Mutations in a minibinder directed at the putative transposase InsK

A helical histidine, contacted by neighbouring strands of the binder, lay at the heart of the site on the target, the putative transposase InsK of insertion sequence element IS150 from Gammaproteobacteria. All structures and binding effects described here were computed, and experiments might show otherwise.

Target sequence: MPCSKREEKAGKKQGSSKGLRERCCLSDLLKAAGMPKSVFYYHREKLGDKDKHADLKQRITKLYHQHKGRYGYRRITAALKQLGSHYNHKLIAKLMRHLNLSARIRRQRYRSYKGVQGKIAKNYLKRQFHADRPNTRWLTDITEFKVGDHKLYLSPILDCYNNEIISYTLSKRPTYDLVSKMLDKALDKIDTHQNNRLMLHSDQGWHYQMRPFSKALKQHGIKQSMSRKGNCLDNALMEGFFGTLKCETIYIEKPKSIEQLEQQIHEYMHYYNNERIQLKLKGLSPVQYRTQSLV

Starting binder, 88 residues: MSKKLKLKIALIAYVKSEFNIDDDLVVEDIYSSPSIFVLRLRSKDKNFSFSFFVNKNDLSKITLYVTEKGKPTKKIDVSEELKKYLKS

Backbone model:
């Protein structure tokens, strides 16, 4: 049987070291391997299907590592859509399983209210924290990180419109400066001429009860709101952000120092606002959602 | 002129030159600790967001995260490029 000289050589067996493209005597190779032609063409057809997806698998792998393994198949599908490529999410899920790629974080693991809170949080978020426009309802809270015997405190402002982090401060000490510097940066970003309906919501923490804090809000026309004691639903959106942040940073790569933790958090804030796809934002990042919807 | 101001000016000049940004950039954040300096910039048209991370213990390590609207974020080591802007 004549070999096609244009056909790539199938010399993966030792006796087939003849290179593979420039000459191929297929019948000789199959005879040496003890393989019927029908078996060869059946596997070639399957490999053709696998080869057909080779470029997509490479793109999936690149996106997966670009996002540090944070994305499951739904966000990978959405990321491909952002790049102009539309694929069925079931295909993407199948290919990711074949590649042994899954989201490195367990999002369900940090939801202490799993089935019930998940449903309740969606309903309450739509009813209690829904915002139709940017800069109408802001949330703030403080979370703690530990590295050995050291602590780091994060104080962010989150916009309920698109879950965007408007400003934040990190400090080793939970002093008033932790929240005052955060607020000052947020106030510098807003146009006070156009934000006469903005509300900032917090818990009843002592930081938010400080007179300078309330005065700054009043001077900028911002209504101050505080949750009632024991109302866990008031903070669900912020708790979601803190959980996501921790799951996608320190639980994936445990920091060895406060300095490394600071760097991880600062890098994550850029990623979160500008790149991290949220399915609830129609497959867009917070900044993309805010700017694309208004163009 | 303080070292932070010199660095801020150099980072802004680099970004304007490398990304052909004619308008002034909006400074969204400046953060400084003993170990790290962070500068966040945004173009006025909101098409670009930039975050610089400067390791104060090793100035040969300056990282830029760039997000252009509709594109994934790029991470760029800009240490060598910035030497041009830090030399008078």
């Amino acid at each position: 049987m004549p070999c096609s000289k244009r056909e790539e050589k199938a010399g993966k067996k030792q006796g087939s070291s003849k290179g593979l493209r420039e000459r191929c005597c297929l019948s000789d190779l199959l005879k040496a391997a003890g393989m019927p032609k029908s078996v060869f063409y059946y596997h070639r057809e399957k490999l053709g299907d696998k080869d057909k997806h080779a470029d997509l698998k490479q793109r999936i792998t690149k996106l997966y590592h670009q996002h540090k393994g944070r994305y499951g198949y739904r966000r990978i599908t959405a990321a491909l859509k952002q790049l102009g490529s539309h694929y069925n999410h079931k295909l993407i899920a199948k290919l990711m399983r074949h590649l042994n790629l899954s989201a490195r974080i367990r999002r369900q693991r940090y939801r202490s209210y799993k089935g019930v809170q998940g449903k309740i949080a969606k309903n309450y978020l739509k009813r209690q924290f829904h915002a139709d426009r940017p800069n109408t309802r802001w949330l703030t809270d403080i979370t703690e990180f530990k590295v050995g015997d050291h602590k780091l405190y994060l104080s962010p402002i989150l916009d309920c419109y698109n879950n965007e982090i408007i400003s934040y401060t990190l400090s080793k000490r939970p002093t008033y400066d932790l929240v005052s510097k955060m607020l000052d940066k947020a106030l510098d970003k807003i146009d006070t001429h156009q934000n006469n309906r903005l509300m900032l919501h917090s818990d009843q923490g002592w930081h938010y009860q400080m007179r300078p804090f309330s005065k700054a809000l009043k001077q900028h026309g911002i209504k101050q709101s505080m949750s009632r004691k024991g109302n866990c639903l008031d903070n669900a959106l912020m708790e979601g952000f803190f959980g996501t942040l921790k799951c996608e940073t320190i639980y994936i790569e445990k920091p060895k120092s406060i300095e490394q933790l600071e760097q991880q958090i600062h890098e994550y804030m850029h990623y979160y606002n500008n790149e991290r796809i949220q399915l609830k934002l129609k497959g867009l990042s917070p900044v993309q959602y805010r700017t694309q919807s208004l163009v | 002129m303080s070292k932070k101001l010199k660095l801020k000016i150099a980072l802004i000049a680099y970004v304007k030159s490398e990304f052909n940004i004619d308008d002034d950039l909006v400074v969204e954040d400046i953060y400084s600790s003993p170990s790290i300096f962070v500068l966040r910039l945004r173009s006025k048209d909101k098409n670009f967001s930039f975050s610089f991370f400067v390791n104060k213990n090793d100035l040969s390590k300056i990282t830029l995260y760039v997000t252009e609207k509709g594109k994934p974020t790029k991470k760029i080591d800009v240490s060598e490029e910035l030497k041009k802007y830090l030399k008078s």

That histidine, His266, shared a helical surface of the target with Glu262, Gln263, Glu267 and His270. Nearby lay the target's strand residues Tyr168 and Leu170, and Lys185 on another helix. The binder faced this site with four strands and their loops. Each variant was made from the best design so far, called the template, and compared with it.

(1) Arg40Leu, on the binder's second strand, was predicted to diminish binding greatly. The arginine had packed against and hydrogen-bonded to the target's Tyr168, and had also bonded to the backbone of His266. With leucine, the binder could not be placed reliably, so its new contacts were unknown. A shorter, branched side chain may have lacked the necessary reach. The starting design remained the template.

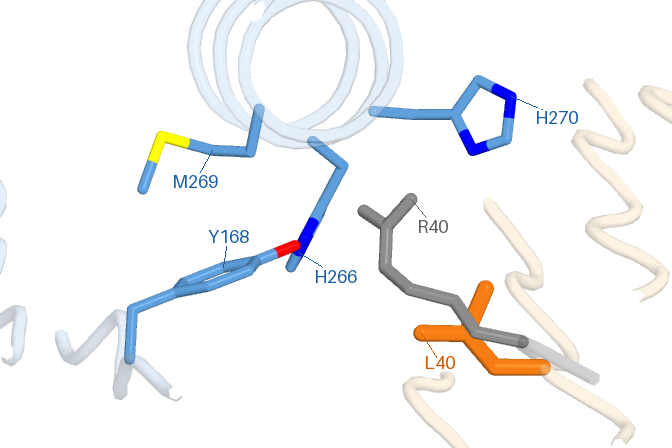
Arg40Leu beside the target's Tyr168, His266, Met269 and His270, with the old side chain in gray, the new one in orange and target residues in blue. Here and below, any dashes link polar atoms that lie close in one sampled model; the description keeps to bonds found in a majority of the models.

(2) Ile36Gly, on the same strand, was predicted to be harmful. Isoleucine had rested against the target's Gln263, and the glycine variant again gave no dependable model of the complex. Removing the side chain probably sacrificed packing and may have loosened the strand, since glycine makes a backbone more flexible. Isoleucine was kept.

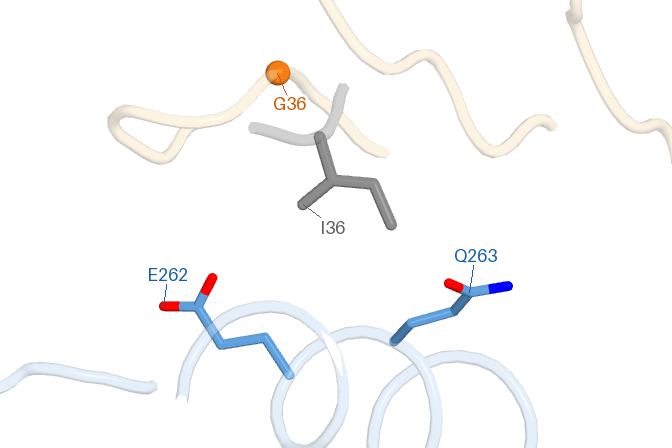
Ile36Gly with the target's Glu262 and Gln263.

(3) Tyr31Glu, on the first strand, was predicted to boost binding greatly. Tyrosine had packed on the target's Leu170 and His266 and hydrogen-bonded to Glu262. Glutamate instead lay against Tyr168 and formed a salt bridge with Lys185, and the binder shifted on the target. The binder's Ser33 now packed on Leu170 and Glu262 and bonded to His266, while its Asp29 lost a salt bridge to Lys185 and its Arg40 left Tyr168. The gain plausibly reflected the new seating, with a small serine taking over surface vacated by the ring, as well as the charge pairing. This variant became the template.

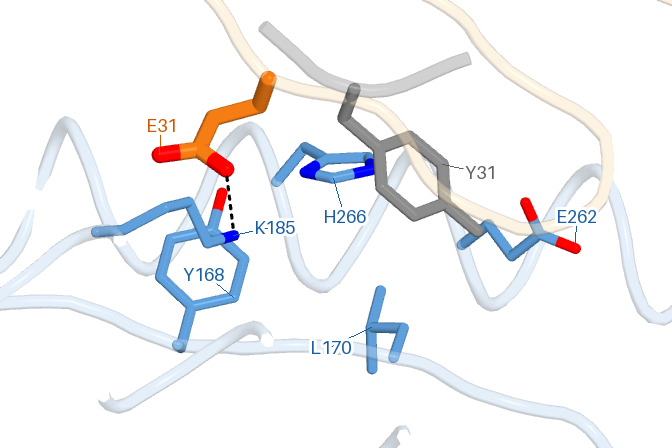
Tyr31Glu among the target's Tyr168, Leu170, Lys185, Glu262 and His266.

(4) Tyr65Trp, on the fourth strand, was predicted to be harmless. In this template the tyrosine only grazed the target's Gln263 and Glu267, whereas tryptophan packed on Glu267 and His270. The binder's Arg40 regained its hydrogen bond to Tyr168 but lost its packing on His270. The larger ring thus fitted without evident benefit, and was not carried forward.

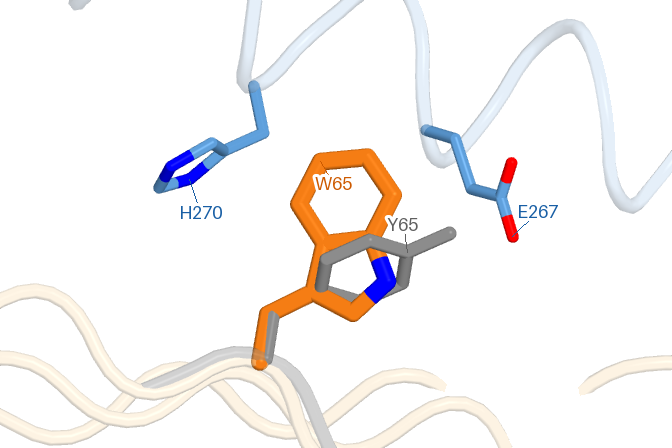
Tyr65Trp near the target's Glu267 and His270, with the old binder laid onto the new pose.

(5) Ile36Leu was predicted to be helpful. Isoleucine had by then come to pack on the target's Glu259, Glu262 and His266, with its backbone bonded to Glu262. Leucine kept all of this except the Glu259 contact. The larger changes were on the binder's first strand: Glu28 formed a backbone hydrogen bond with the target's Lys189, Asp29 recovered its salt bridge to Lys185, and Glu31 bonded to the backbone of Leu170. Moving the branch point of the side chain may have let that strand settle more closely. Leucine entered the template.

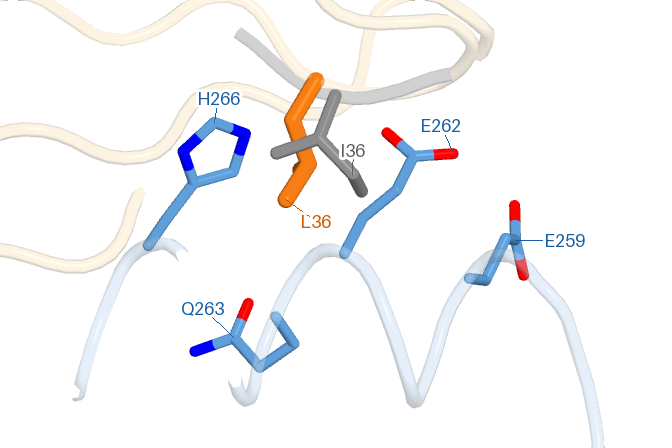
Ile36Leu against the target's Glu259, Glu262, Gln263 and His266.

(6) For Tyr65Leu, the predicted effect on binding was negligible. Leucine preserved the tyrosine's packing on the target's Glu267 and His270 but could not make its hydrogen bond to Gln263. The binder's Lys75 gained a salt bridge to Glu267, while its Glu31 lost the bond to the Leu170 backbone. Neither the ring nor its hydroxyl appeared essential. The template was unchanged.

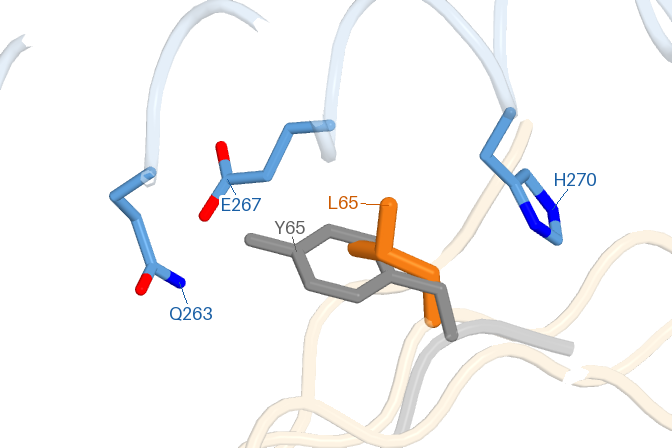
Tyr65Leu with the target's Gln263, Glu267 and His270.

(7) Pro34Asp, in the loop between the first two strands, was predicted to be very harmful. Proline had nestled among the target's Leu152, Ser171, Lys172 and Glu262, but aspartate made no lasting contact. The binder's adjacent Ser33 also lost its hold on Leu170 and His266. A carboxylate was probably ill suited to a partly nonpolar recess next to a glutamate, and the loop may have needed proline's rigidity. The mutation was discarded.

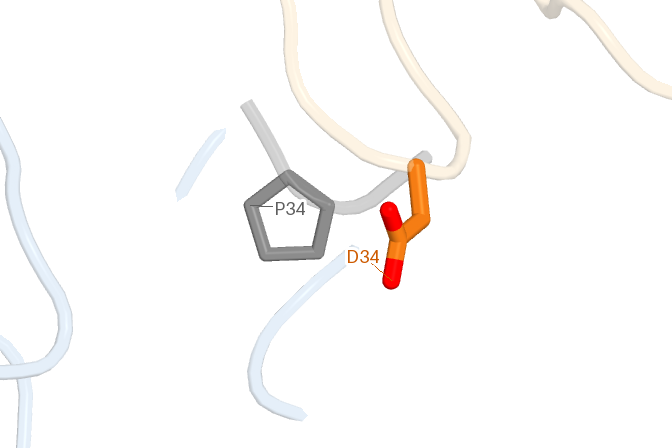
Pro34Asp, with the old binder laid onto the new pose and no target residue close enough to be drawn.

(8) Lys46Asn + Phe53Ile, in a loop and on the third strand respectively, was predicted to boost binding. Asparagine packed on the target's Thr291, as lysine had. Isoleucine kept the phenylalanine's contacts with Gln263 and His266 but not with Glu267. Elsewhere, the binder's Ser33 packed on Glu262 and its Asn55 bonded to Glu259. The smaller side chain at position 53 may have allowed a closer approach to the helix. Losing the lysine may also have eased repulsion from the target's Arg290, which it had approached in some earlier models. Neither mutation was tested alone, so credit could not be divided, and both were carried forward.

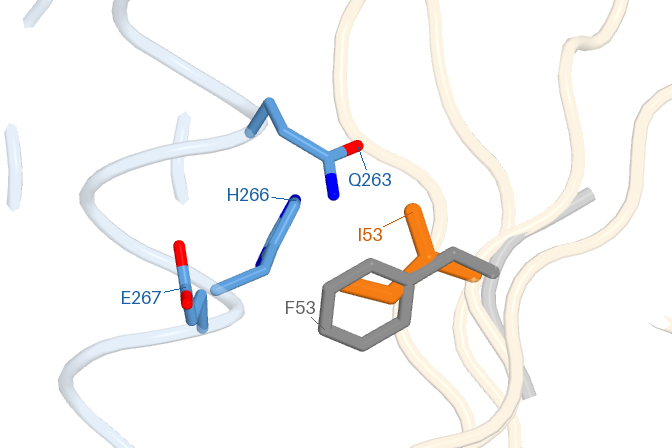
Phe53Ile beside the target's Gln263, His266 and Glu267.

(9) Thr67Ser, on the fourth strand, was predicted to be harmless. Like threonine, serine hydrogen-bonded to the target's His270 and packed on Asn274. The shared hydroxyl apparently sufficed, with the methyl group adding little. Threonine stayed in the template.

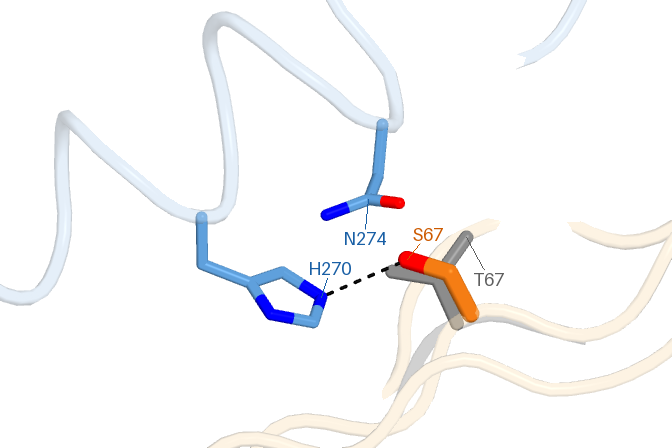
Thr67Ser with the target's His270 and Asn274.

(10) Asp29Asn + Pro34Asp was predicted to diminish binding severely. On the first strand, neutral asparagine gave up the salt bridge to the target's Lys185 and made only glancing contacts. Aspartate at position 34 merely brushed Lys172, abandoning the recess that proline had filled, and the binder's Glu31 and Ser33 both lost contact with Leu170. Because Pro34Asp alone had caused a large predicted loss in an earlier template, it could account for this one, leaving the effect of Asp29Asn unresolved. Neither was kept.

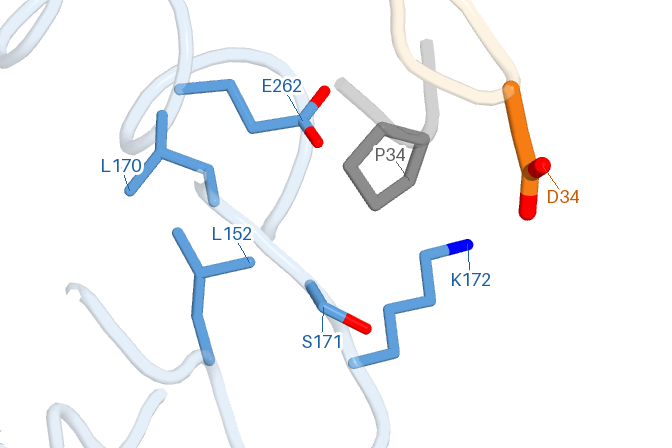
Pro34Asp with the target's Leu152, Leu170, Ser171, Lys172 and Glu262.

(11) Tyr65His + Pro72His left predicted binding essentially unchanged. His65 retained the packing on the target's Glu267 and His270 but not the bond to Gln263. In its loop, His72 kept the proline's contact with the target's Gln66 and added packing and a hydrogen bond to Glu275. Either both positions were tolerant or their effects offset each other. The pair was not adopted.

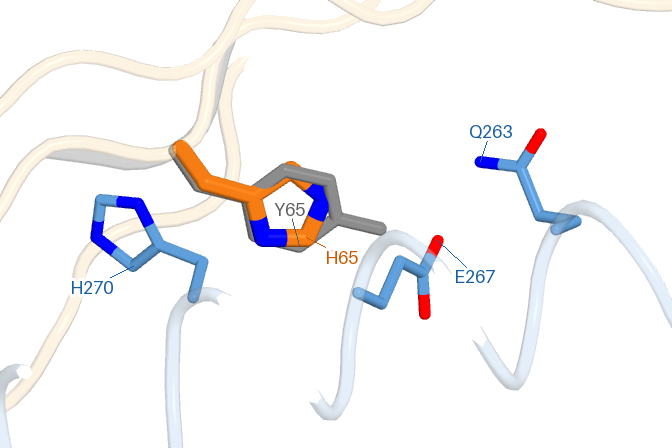
Tyr65His near the target's Gln263, Glu267 and His270.

(12) Arg40Met was predicted to be harmless. Methionine still packed on the target's Tyr168, although the arginine's hydrogen bonds to that residue and to the His266 backbone were gone. The binder's Glu28 gained a salt bridge with the target's Arg290. The contrast with leucine suggested that a long, flexible side chain mattered more than charge. Leucine had been tried in the starting design, however, so the intervening mutations might also have made this position more forgiving. Arginine was retained.

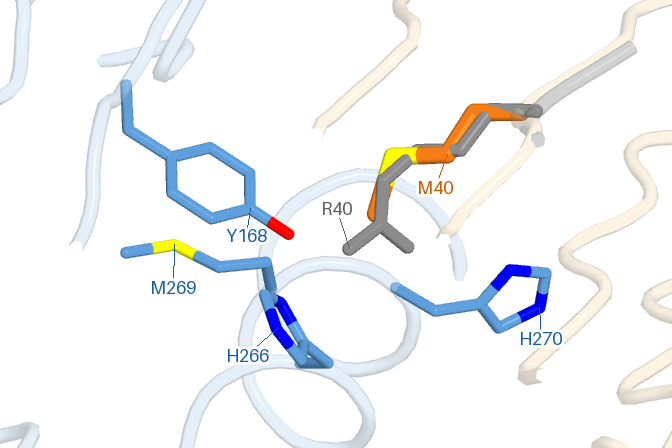
Arg40Met beside the target's Tyr168, His266, Met269 and His270.

(13) Ser33Thr + Tyr65Arg was predicted to be highly harmful. Serine had packed on the target's Leu170 and Glu262 and bonded to Glu262 and His266, whereas threonine scarcely reached Glu262. The binder's Pro34 also slipped away from Leu152 and Ser171. Arg65 lost the bond to Gln263 but kept the packing on Glu267 and His270 and formed a salt bridge with Glu267. Given the tolerance of position 65, crowding by threonine's extra methyl group was the likelier cause, though no variant isolated it. Both mutations were dropped.

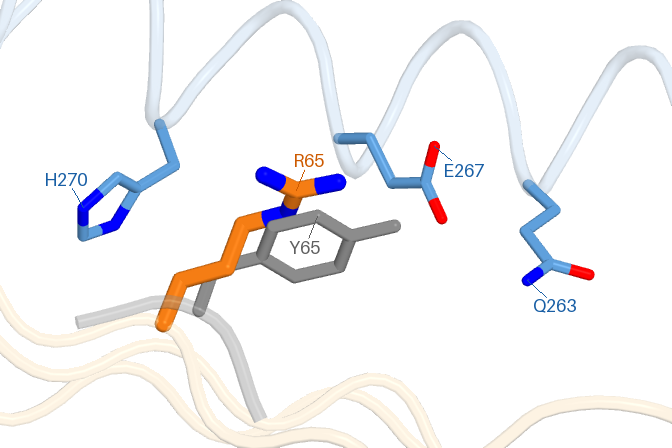
Tyr65Arg with the target's Gln263, Glu267 and His270.

(14) With Glu31Arg, binding was predicted to diminish sharply. Glutamate had packed on the target's Tyr168 and Thr169, bonded to the Leu170 backbone and paired with Lys185. Arginine packed on Tyr168 and His266 and bonded to the Tyr168 backbone, but brought a positive charge close to Lys185. Repulsion, perhaps compounded by extra bulk, probably outweighed the new contacts. The template kept its glutamate.

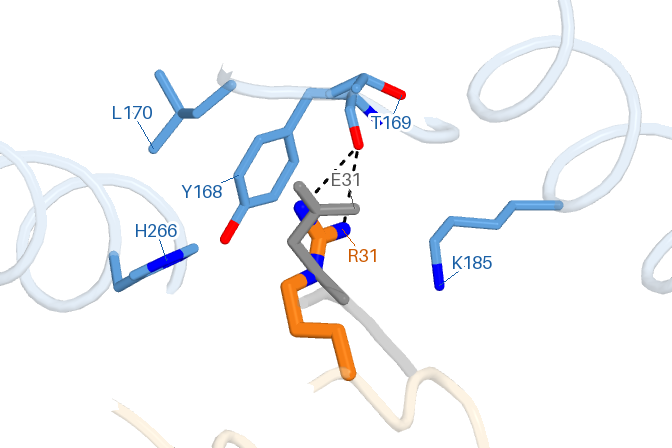
Glu31Arg among the target's Tyr168, Thr169, Leu170, Lys185 and His266.

(15) Glu31Gln + Leu36Met was predicted to be neutral. Glutamine lost the salt bridge to the target's Lys185 and bonded to the backbone of Tyr168 instead of Leu170, while still packing on Tyr168. Methionine kept the leucine's contacts with Gln263 and His266 and its backbone bond to Glu262, and also reached Glu259. Unless methionine masked a loss, the salt bridge was dispensable, and the advantage of glutamate over tyrosine may have owed much to size and shape. The template stayed as it was.

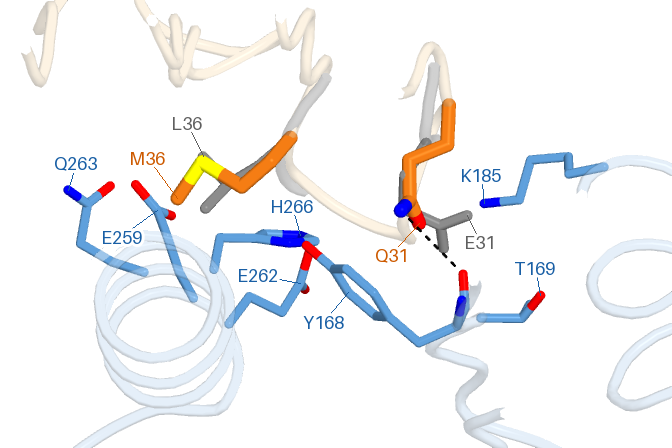
Glu31Gln + Leu36Met with the target's Tyr168, Thr169, Lys185, Glu259, Glu262, Gln263 and His266.

(16) Tyr65Leu, now in the template carrying Asn46 and Ile53, was predicted to be harmless. As before, leucine packed on the target's Glu267 and His270 without the bond to Gln263. The binder's Ile53 and Lys75 gained contact with Glu267, while its Asp29 lost the salt bridge to Lys185. This reinforced the picture of a permissive position, and tyrosine remained.

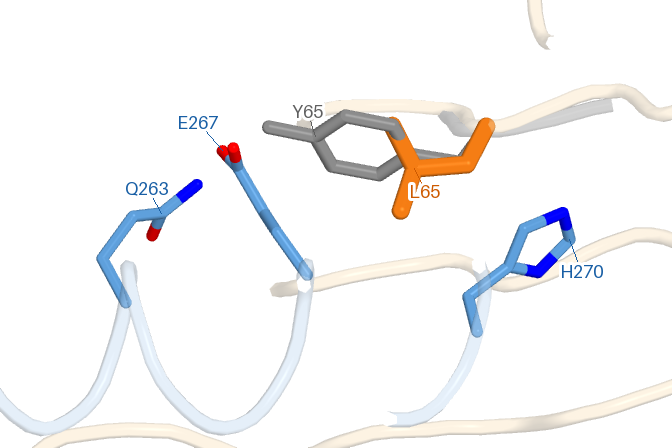
Tyr65Leu beside the target's Gln263, Glu267 and His270.

(17) Ser35Lys, in the loop next to Pro34, made no appreciable difference to predicted binding. Lysine kept the packing on the target's Glu259 and the backbone bond to Glu262, and replaced the serine's side-chain bond to Glu262 with packing. Despite these acidic neighbours, it formed no salt bridge. The backbone may have mattered more here than the side chain, and serine was kept.

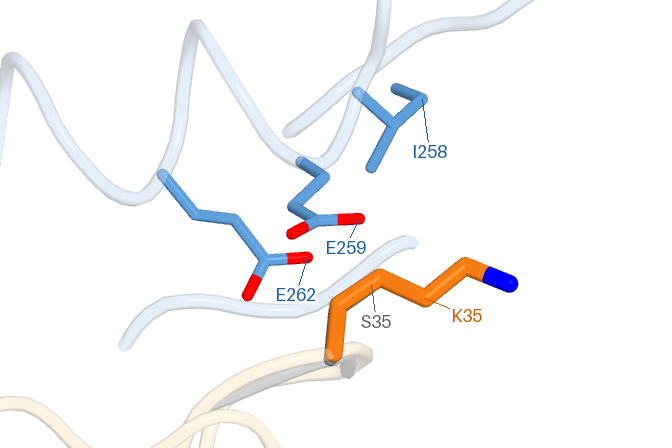
Ser35Lys with the target's Ile258, Glu259 and Glu262.

The best design overall was variant 8, which carried Tyr31Glu + Ile36Leu + Lys46Asn + Phe53Ile. It was predicted to bind far better than the starting design, and its interface was modelled with confidence.

Final binder sequence: MSKKLKLKIALIAYVKSEFNIDDDLVVEDIESSPSLFVLRLRSKDNNFSFSFIVNKNDLSKITLYVTEKGKPTKKIDVSEELKKYLKS

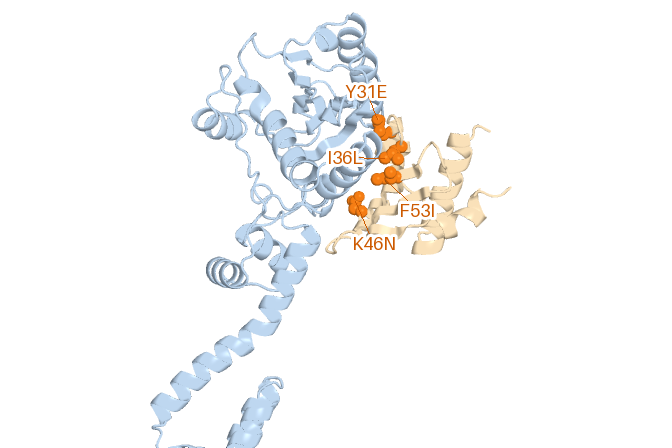
The whole final complex, with the target in pale blue, the binder in pale orange and the side chains that differ from the start as orange spheres.

The predictions favored a binder whose first strand and following loop fitted closely between the target's Tyr168 to Lys172 segment and the helix bearing Glu262 and His266. Binder position 31 was best served by glutamate, or possibly glutamine, near the target's Tyr168 and Lys185. Position 33 appeared to need a small serine, and position 34 favored proline in the recess by the target's Leu152. Position 36 called for a nonpolar side chain against the helix, with leucine preferred to isoleucine, and position 40 for a long one, arginine or methionine, reaching Tyr168. Asn46 and Ile53 were favored as a pair. Position 65 accepted varied side chains that covered the target's Glu267 and His270, position 67 took either serine or threonine, and position 35 tolerated lysine. The predictions argued against tyrosine or arginine at 31, aspartate at 34, glycine at 36, leucine at 40 (tried only in the starting design) and, less certainly, threonine at 33.